Mutating a nanobody against a bacterial ACT domain-containing protein

Target sequence: MSVEVRRVDYYHVTVRDRPGAAFRLLSRLARDQVNLLAFGAAPAGPDCAQLTVFPDDSGRLAASAERAGLTLEGPHAALLVRGDDRLGALAELHRRLADAGINVYSSHGVSTGGGSFGYLLYLRPDDVERALAVLGEGAAPR

Starting nanobody, numbered sequentially along the chain: EVQLVESGGGLVQAGGSLRLSCVASGITISNSVLAWYRQPPGNERDWVATIGKYPPLYADSVKGRFTVSRDNAKNTLYLQMNSLEPEDTATYYCWDNKANIWGQGTLVTVSS

Modelled complex:
């Protein structure tokens, strides 16, 4: 399995849960030239949503948030895995982590439709570097 | 014309401290969003800290050890670096968000 694994930082922003909340945030980030590697949204209580942003440059994100008066909660670390989208790829990743005693408390995977995938792994902070080694060690090209 | 000039870099032993300065001209730093970045040898430039109107935000790797501040009278941004580690070795840059202007950088070398 040929995969690329990298550490990525992410941040939470709590916003009022109204139509257009994600649009308004994403539009601001685009105007401020903040590129995102991934983006998510989830409920965060009554009338609130938690938006999760994975910037390629935390400094540009921080500056945009400063100008907007938005409070960022972070940085937090996760792993972004990219590789060829073939049967059993995600199961093999999880097997390697399980063999190393590393707990994944949340994950998200997306197929690109072009024969590749992206996969976010959320780990305890203490496990991030060890997981990087485990997943990078097992990435044998075919 | 906006200019940022870093200084204060040098060689320091692990566990030591160093204070970097970034003198600004052509902008008023009290009205600016400014940041420190660093570029380790052979690596990409990494964000370190941002300061503006609100409490500063820090990269996880430096939180608790580095403090960003500014002296409005001197139009100068500072980075106080304590408990330095060899992994902190890098060229440190200040950056002005609005003008998208970088300083020339100041080299910090932390020996083990």
């Amino acid at each position: 399995m040929s995969v690329e694994v990298r550490r990525v930082d992410y941040y939470h922003v709590t916003v009022r849960d109204r139509p257009g909340a994600a649009f308004r945030l994403l539009s601001r980030l685009a105007r401020d030239q903040v590129n995102l590697l991934a983006f998510g949204a989830a409920p965060a209580g009554p009338d609130c949503a938690q938006l999760t942003v994975f910037p390629d440059d935390s400094g540009r994100l921080a500056a945009s948030a400063e100008r907007a008066g938005l409070t960022l909660e972070g940085p937090h670390a996760a792993l972004l895995v990219r590789g060829d989208d073939r049967l059993g790829a995600l199961a093999e990743l999880h097997r390697r982590l399980a063999d190393a005693g590393i707990n994944v408390y949340s994950s998200h995977g997306v197929s690109t439709g072009g024969g590749s995938f992206g996969y976010l792994l959320y780990l305890r902070p203490d496990d991030v570097e060890r997981a990087l080694a485990v997943l990078g060690e097992g990435a044998a090209p075919r | 014309e906006v200019q940022l000039v870093e200084s204060g870099g040098g060689l320091v032993q692990a566990g030591g401290s160093l204070r970097l300065s970034c003198v600004a001209s052509g902008i008023t730093i009290s009205n600016s969003v400014l940041a420190w970045y660093r570029q380790p040898p052979g690596n990409e430039r990494d964000w370190v800290a941002t300061i503006g109107k609100y409490p500063p935000l820090y990269a996880d790797s430096v939180k608790g050890r580095f403090t960003v501040s500014r002296d409005n009278a001197k139009n100068t941004l500072y980075l106080q670096m304590n408990s330095l580690e060899p992994e902190d070795t890098a060229t440190y840059y200040c950056w002005d968000n609005k003008a998208n202007i970088w300083g020339q950088g100041t080299l910090v070398t932390v020996s083990s």

Every structure and outcome here is a computational prediction, and none comes from an experiment.

What happens when the starting nanobody, our first baseline, takes K53F and N97D? Lys53 in CDR2 hydrogen-bonds through its backbone to the target's Glu66, while Asn97 in CDR3 rests on the target's Ala63 and hydrogen-bonds to Arg67. The pair is predicted to impair binding greatly, and no reliable pose emerges. Aspartate might have paired with Arg67, but any such benefit is hidden, and neither mutation can be blamed individually.

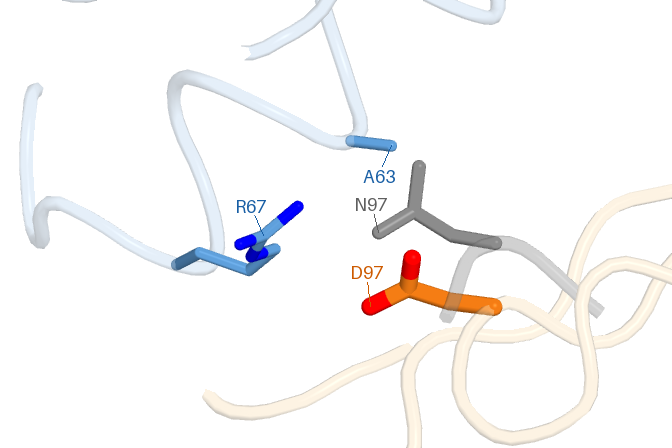
N97D laid onto the baseline pose near Ala63 and Arg67, with the old side chain gray, the new one orange and target residues blue. Only one of the repeated predictions is pictured each time, with dashes for its possible hydrogen bonds; the text counts only contacts that most of the models share.

How does K53L fare, given that Lys53 bonds to the target's Glu66 through its backbone? It is predicted to impair binding, leaving the nanobody's placement uncertain. Leucine keeps the same backbone, so the side chain appears to matter too. Like phenylalanine, it removes a positive charge that may complement the acidic Glu66.

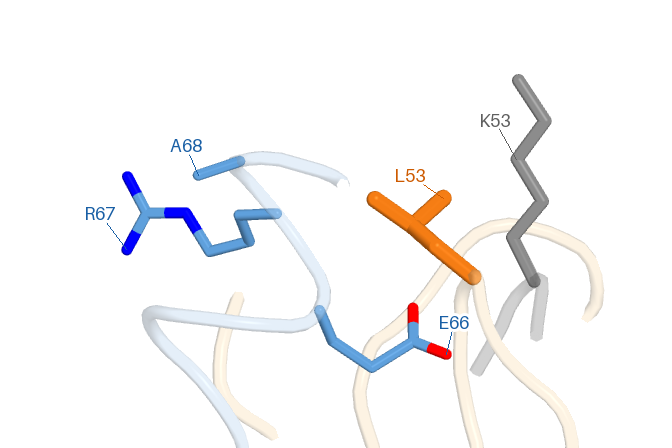
K53L laid onto the baseline pose, with the target's Glu66, Arg67 and Ala68.

What about G52W with N100Q? Gly52 in CDR2 only grazes the target's Glu66, and Asn100 in CDR3 hydrogen-bonds to the target's Arg60. Predicted binding is severely impaired, with no dependable pose. One mutation adds a large ring and the other lengthens an amide side chain, and this variant cannot separate their effects.

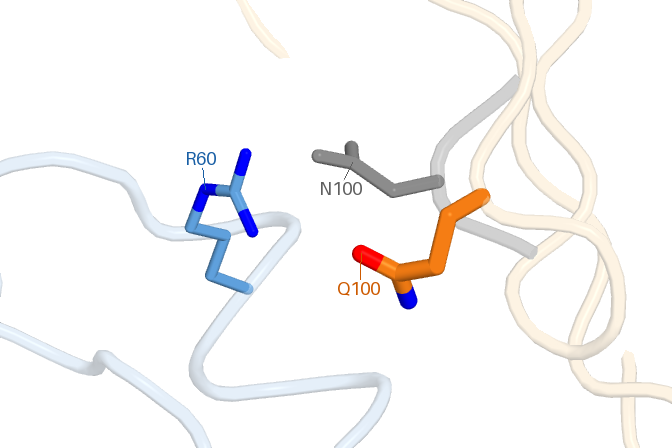
N100Q laid onto the baseline pose, with the target's Arg60.

Thr50 in CDR2 lies against Ala62 in a target helix. What does T50V do there? This mutation is predicted to impair binding, and the pose becomes uncertain. Valine has nearly the shape of threonine and might seem a natural partner for alanine. The lost hydroxyl may have a role, although the contacts do not reveal one.

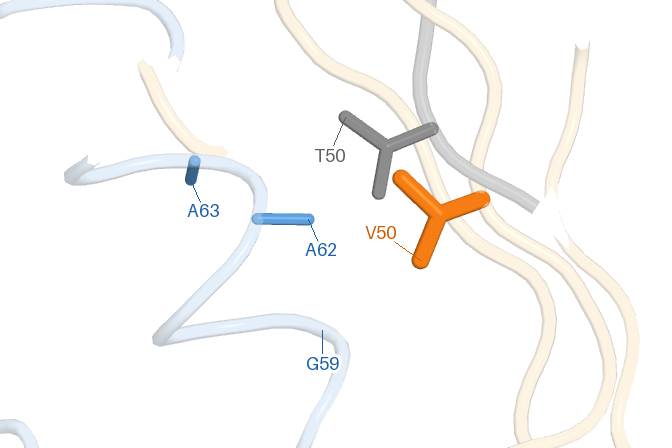
T50V beside the target's Gly59, Ala62 and Ala63.

What does G52W do alone, replacing the glycine that brushes the target's Glu66? The prediction is that it impairs binding sharply, again without a trustworthy pose. It therefore suffices for a loss like that seen with N100Q alongside. Tryptophan probably has no room so near the helix, or the loop needs a backbone shape that glycine permits.

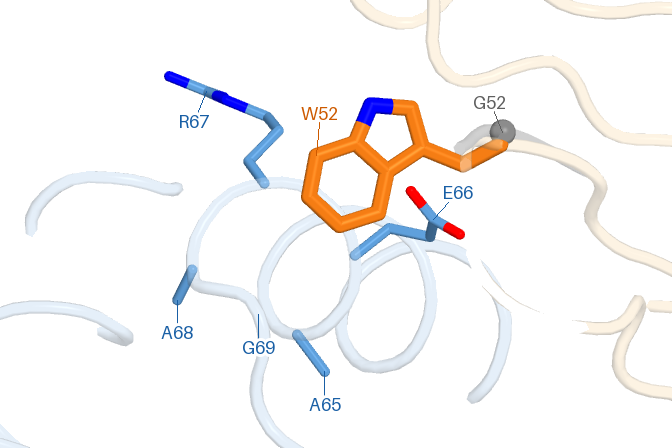
G52W laid onto the baseline pose, with the target's stretch from Ala65 to Gly69.

Leu57 in CDR2 makes only glancing contact with the target's Tyr11, Ala62, Leu72 and Gly74. What follows from L57Y? It is predicted to improve binding, and the variant becomes the baseline. Tyr57 settles against Ala62 and Leu72 and hydrogen-bonds to the backbone of Leu72. Tyrosine likely suits this spot because its ring covers nonpolar side chains while its hydroxyl can reach the exposed backbone of a target loop.

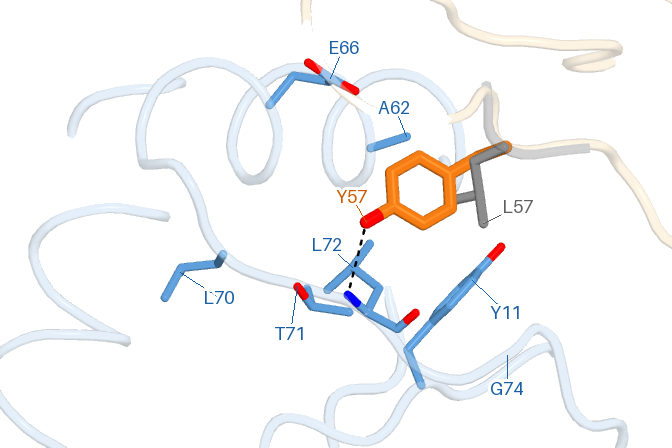
L57Y among target residues including Tyr11, Ala62, Leu70 and Leu72.

How does this baseline respond to G52P and P55E, at two CDR2 positions that merely skim the target's Glu66? Together they are predicted to impair binding heavily, and no convincing pose is found. Moving a proline may reshape the loop, and the new glutamate may repel Glu66. Either could be responsible, though the result fits a need for glycine at 52.

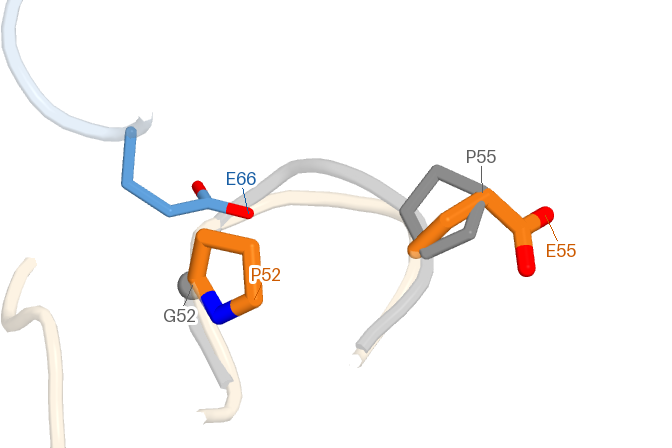
G52P and P55E laid onto the baseline pose, with the target's Glu66.

What is the effect of Y57R with K98I? Tyr57 lies on the target's Ala62 and Leu72 and bonds to the Leu72 backbone, whereas Lys98 in CDR3 has no lasting target contact. Binding is predicted to be much impaired, and the pose is unresolved. Trading a ring for a flexible, charged chain on a nonpolar patch is a plausible cause, but K98I may contribute.

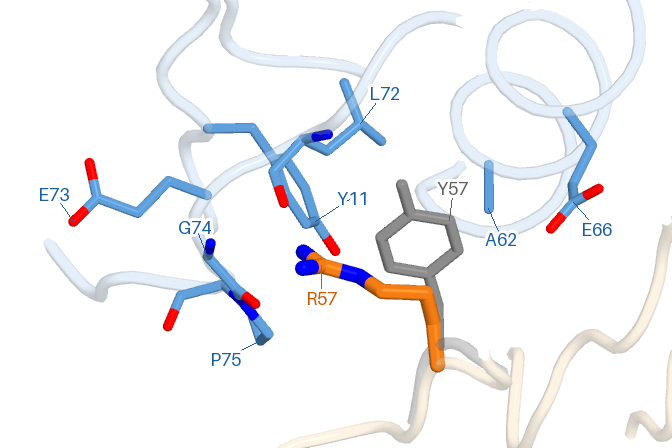
Y57R laid onto the baseline pose, with target residues including Ala62, Glu66 and Leu72.

And if K98S is combined with N100M? Lys98 has no stable partner on the target, while Asn100 hydrogen-bonds to the target's Arg60. This variant is predicted to impair binding substantially, with no firm placement. Methionine is a poor substitute for an amide as a hydrogen-bond acceptor, which could explain the loss, although the serine's share is unknown.

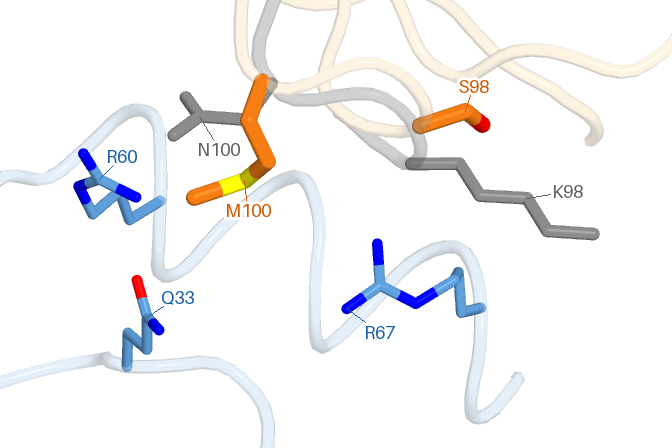
N100M and K98S with the target's Gln33, Arg60 and Arg67.

Tyr58 in CDR2 has just a faint contact with the target's Pro75. Where does Y58H lead? It is predicted to impair binding. His58 grazes Pro75 much as tyrosine did, so the contacts leave the loss unexplained.

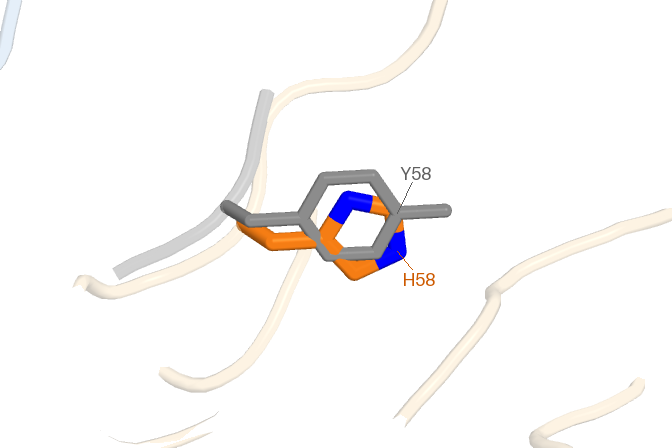
Y58H, with no target residue near enough to be drawn.

What if Y58L puts a nonaromatic side chain in place of the tyrosine that skims the target's Pro75? Predicted binding is impaired here too. Leu58 keeps the faint contact, but elsewhere the nanobody's Asn100 loses its hydrogen bond to the target's Arg60. Both results suggest that Tyr58 acts indirectly, perhaps by supporting the nanobody's own structure.

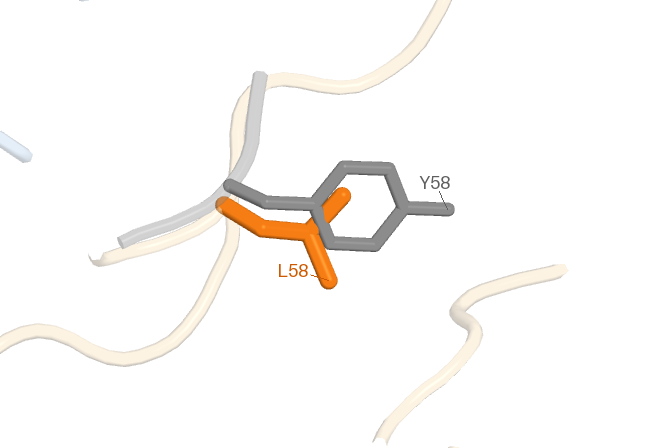
Y58L, with no target residue within drawing range.

Tyr54 in CDR2 lies against the target's Glu66 and Gly69, and its backbone hydrogen-bonds to Glu66. What comes of Y54D? The mutation is predicted to impair binding severely, and no credible pose remains. Aspartate gives up the broad ring and brings a negative charge near Glu66, both probably unwelcome at this end of the helix.

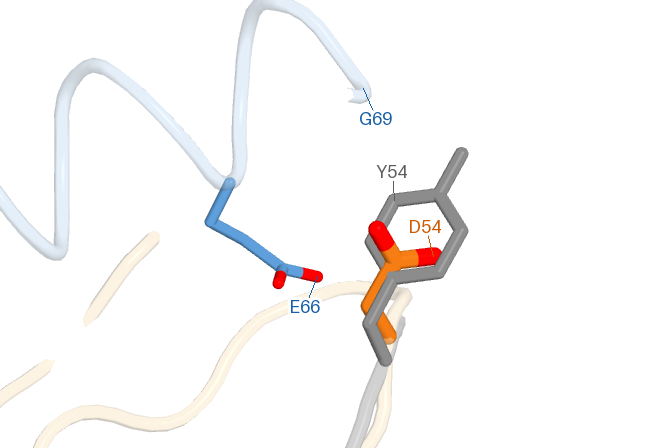
Y54D beside the target's Glu66 and Gly69.

How does K98R alone affect things, when Lys98 holds no steady contact with the target? Predicted binding is essentially unchanged, and the baseline stays. Arg98 finds no lasting partner either. The position accepts another long, positive side chain, which does not establish that it would accept isoleucine or serine.

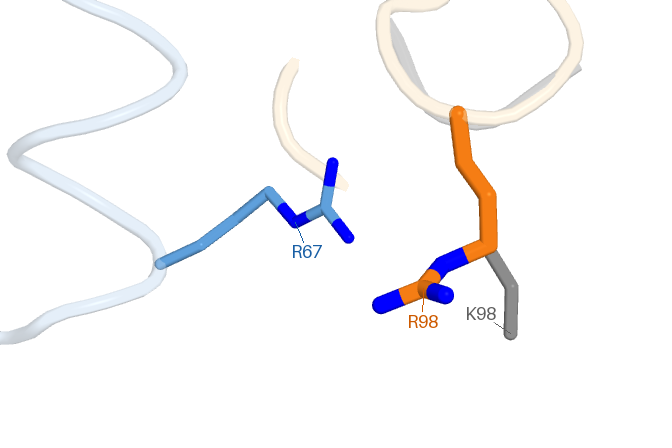
K98R with the target's Arg67.

What results from Y57D and N100V? Tyr57 covers the target's Ala62 and Leu72 and bonds to the Leu72 backbone, and Asn100 bonds to the target's Arg60. They are predicted to impair binding drastically, with no settled pose. Aspartate is short and charged for a nonpolar patch, and valine's side chain cannot hydrogen-bond, so either or both may be at fault.

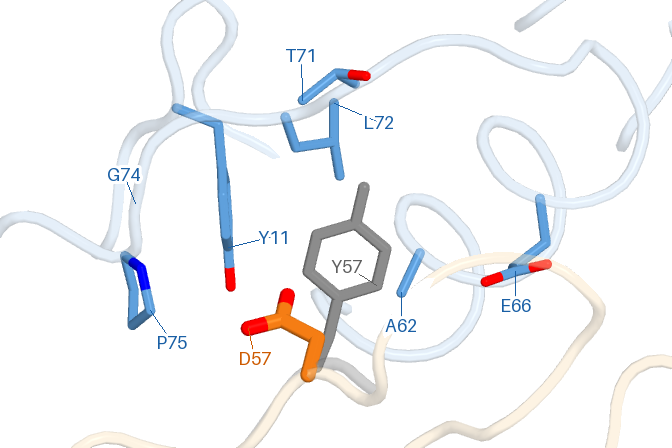
Y57D laid onto the baseline pose, with target residues including Ala62, Glu66 and Leu72.

Val33 in CDR1 rests on the target's Ala63 and Glu66, and Thr50 on its Ala62. How do V33P and T50R play out? The combination is predicted to impair binding greatly, and the pose cannot be pinned down. Proline may distort the backbone, while arginine may be too long for the space against Ala62. Their separate costs are unknown.

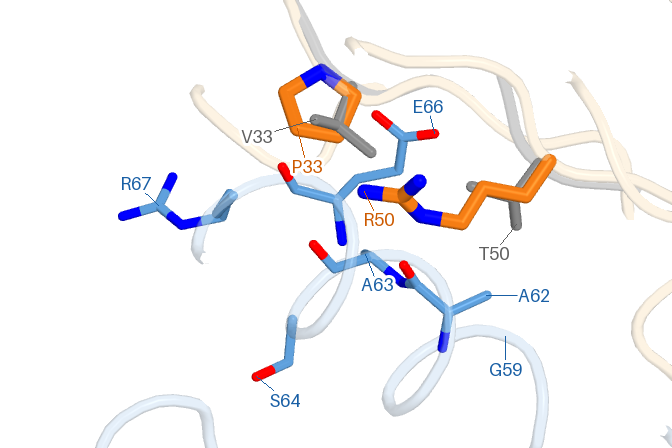
T50R and V33P laid onto the baseline pose, with target residues including Ala62, Ala63 and Glu66.

What about Y54W with Y58K? Tyr54 packs against the target's Glu66 and Gly69 and makes a backbone bond to Glu66, while Tyr58 hardly reaches the target's Pro75. Predicted binding is strongly impaired, and no reliable pose appears. Tryptophan may fit less well than tyrosine, but other replacements of Tyr58 were already costly, so this does not rule out a different ring at 54.

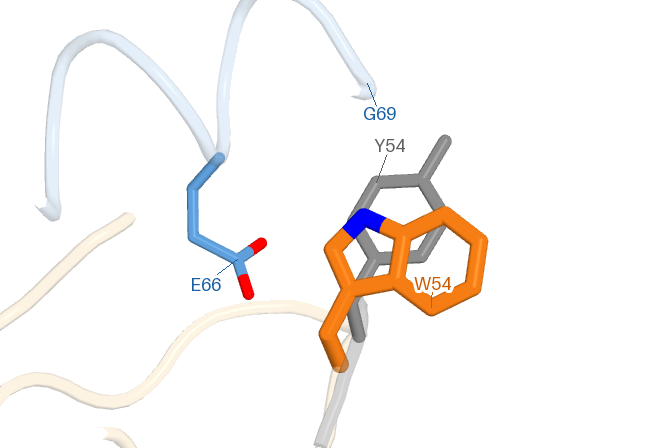
Y54W beside the target's Glu66 and Gly69.

What happens with V33I and N97F? Val33 sits against the target's Ala63 and Glu66, and in the current baseline Asn97 touches Ala63 without its earlier hydrogen bond to Arg67. The pair is predicted to improve binding greatly and is carried forward. Ile33 keeps valine's contacts and extends to Arg67, while Phe97 lies against the target's Asp32, Ala63 and Arg67. The larger nonpolar side chains probably fill space around the small alanine and cover the hydrocarbon part of the arginine. Neither was tried alone, so the gain belongs to the pair.

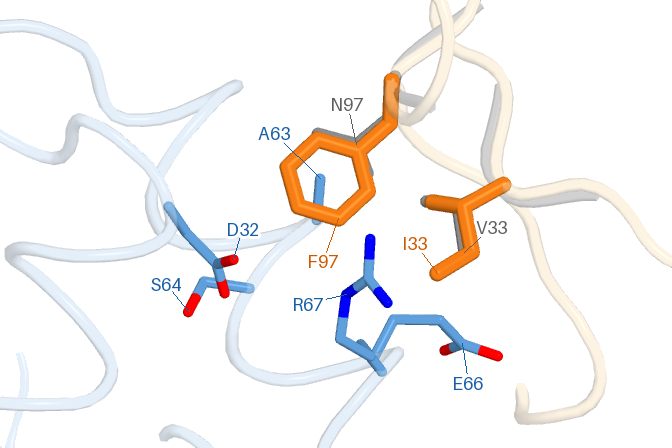
V33I and N97F with target residues including Asp32, Ala63, Glu66 and Arg67.

That variant, carrying V33I, L57Y and N97F, is the best overall. It is predicted to bind far better than the starting nanobody, with moderate confidence in the modelled interface.

Its sequence is: EVQLVESGGGLVQAGGSLRLSCVASGITISNSILAWYRQPPGNERDWVATIGKYPPYYADSVKGRFTVSRDNAKNTLYLQMNSLEPEDTATYYCWDFKANIWGQGTLVTVSS

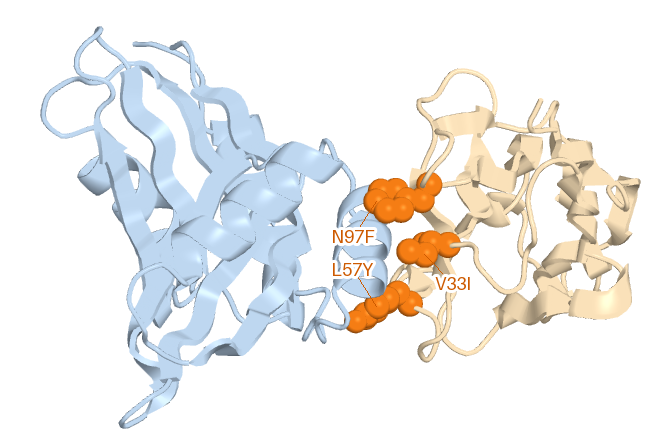
The final complex, with the target pale blue, the nanobody pale orange and the side chains that differ from the start as orange spheres.

The predictions favor a binder that covers the target's helix from Ser58 to Arg67 and reaches the loop after it. Around the target's Ala63 and Arg67 they favor substantial nonpolar side chains, with isoleucine at nanobody position 33 and phenylalanine at 97 as a pair. At 57 they favor tyrosine, which in the final model lies on the target's Ala62 and Leu72 and hydrogen-bonds to the backbones of Leu70 and Leu72.

Other nanobody residues carry the rest of the modelled interface. Thr50 offers a small polar side chain at Ala62, Lys53 and Tyr54 bond to Glu66 through their backbones, and Asn100 bonds to Arg60, though it was never mutated alone. Framework Tyr37 bonds to Asp57 and the Arg60 backbone, Trp47 covers Ser58 and Gly59, and CDR3's Trp95 lies on Arg60 and Ala63. These aromatic residues were never varied, so their value is inferred from contacts.

The predictions argue against bulk at nanobody position 52, valine at 50, a nonpolar replacement for Lys53, aspartate at 54 and replacing Tyr58. Charge at 57 and proline at 33 or 52 also look unfavorable, but only on evidence from paired mutations. Position 98 takes lysine or arginine about equally, while Gly52 and Tyr58 appear worth keeping despite how lightly they touch the target.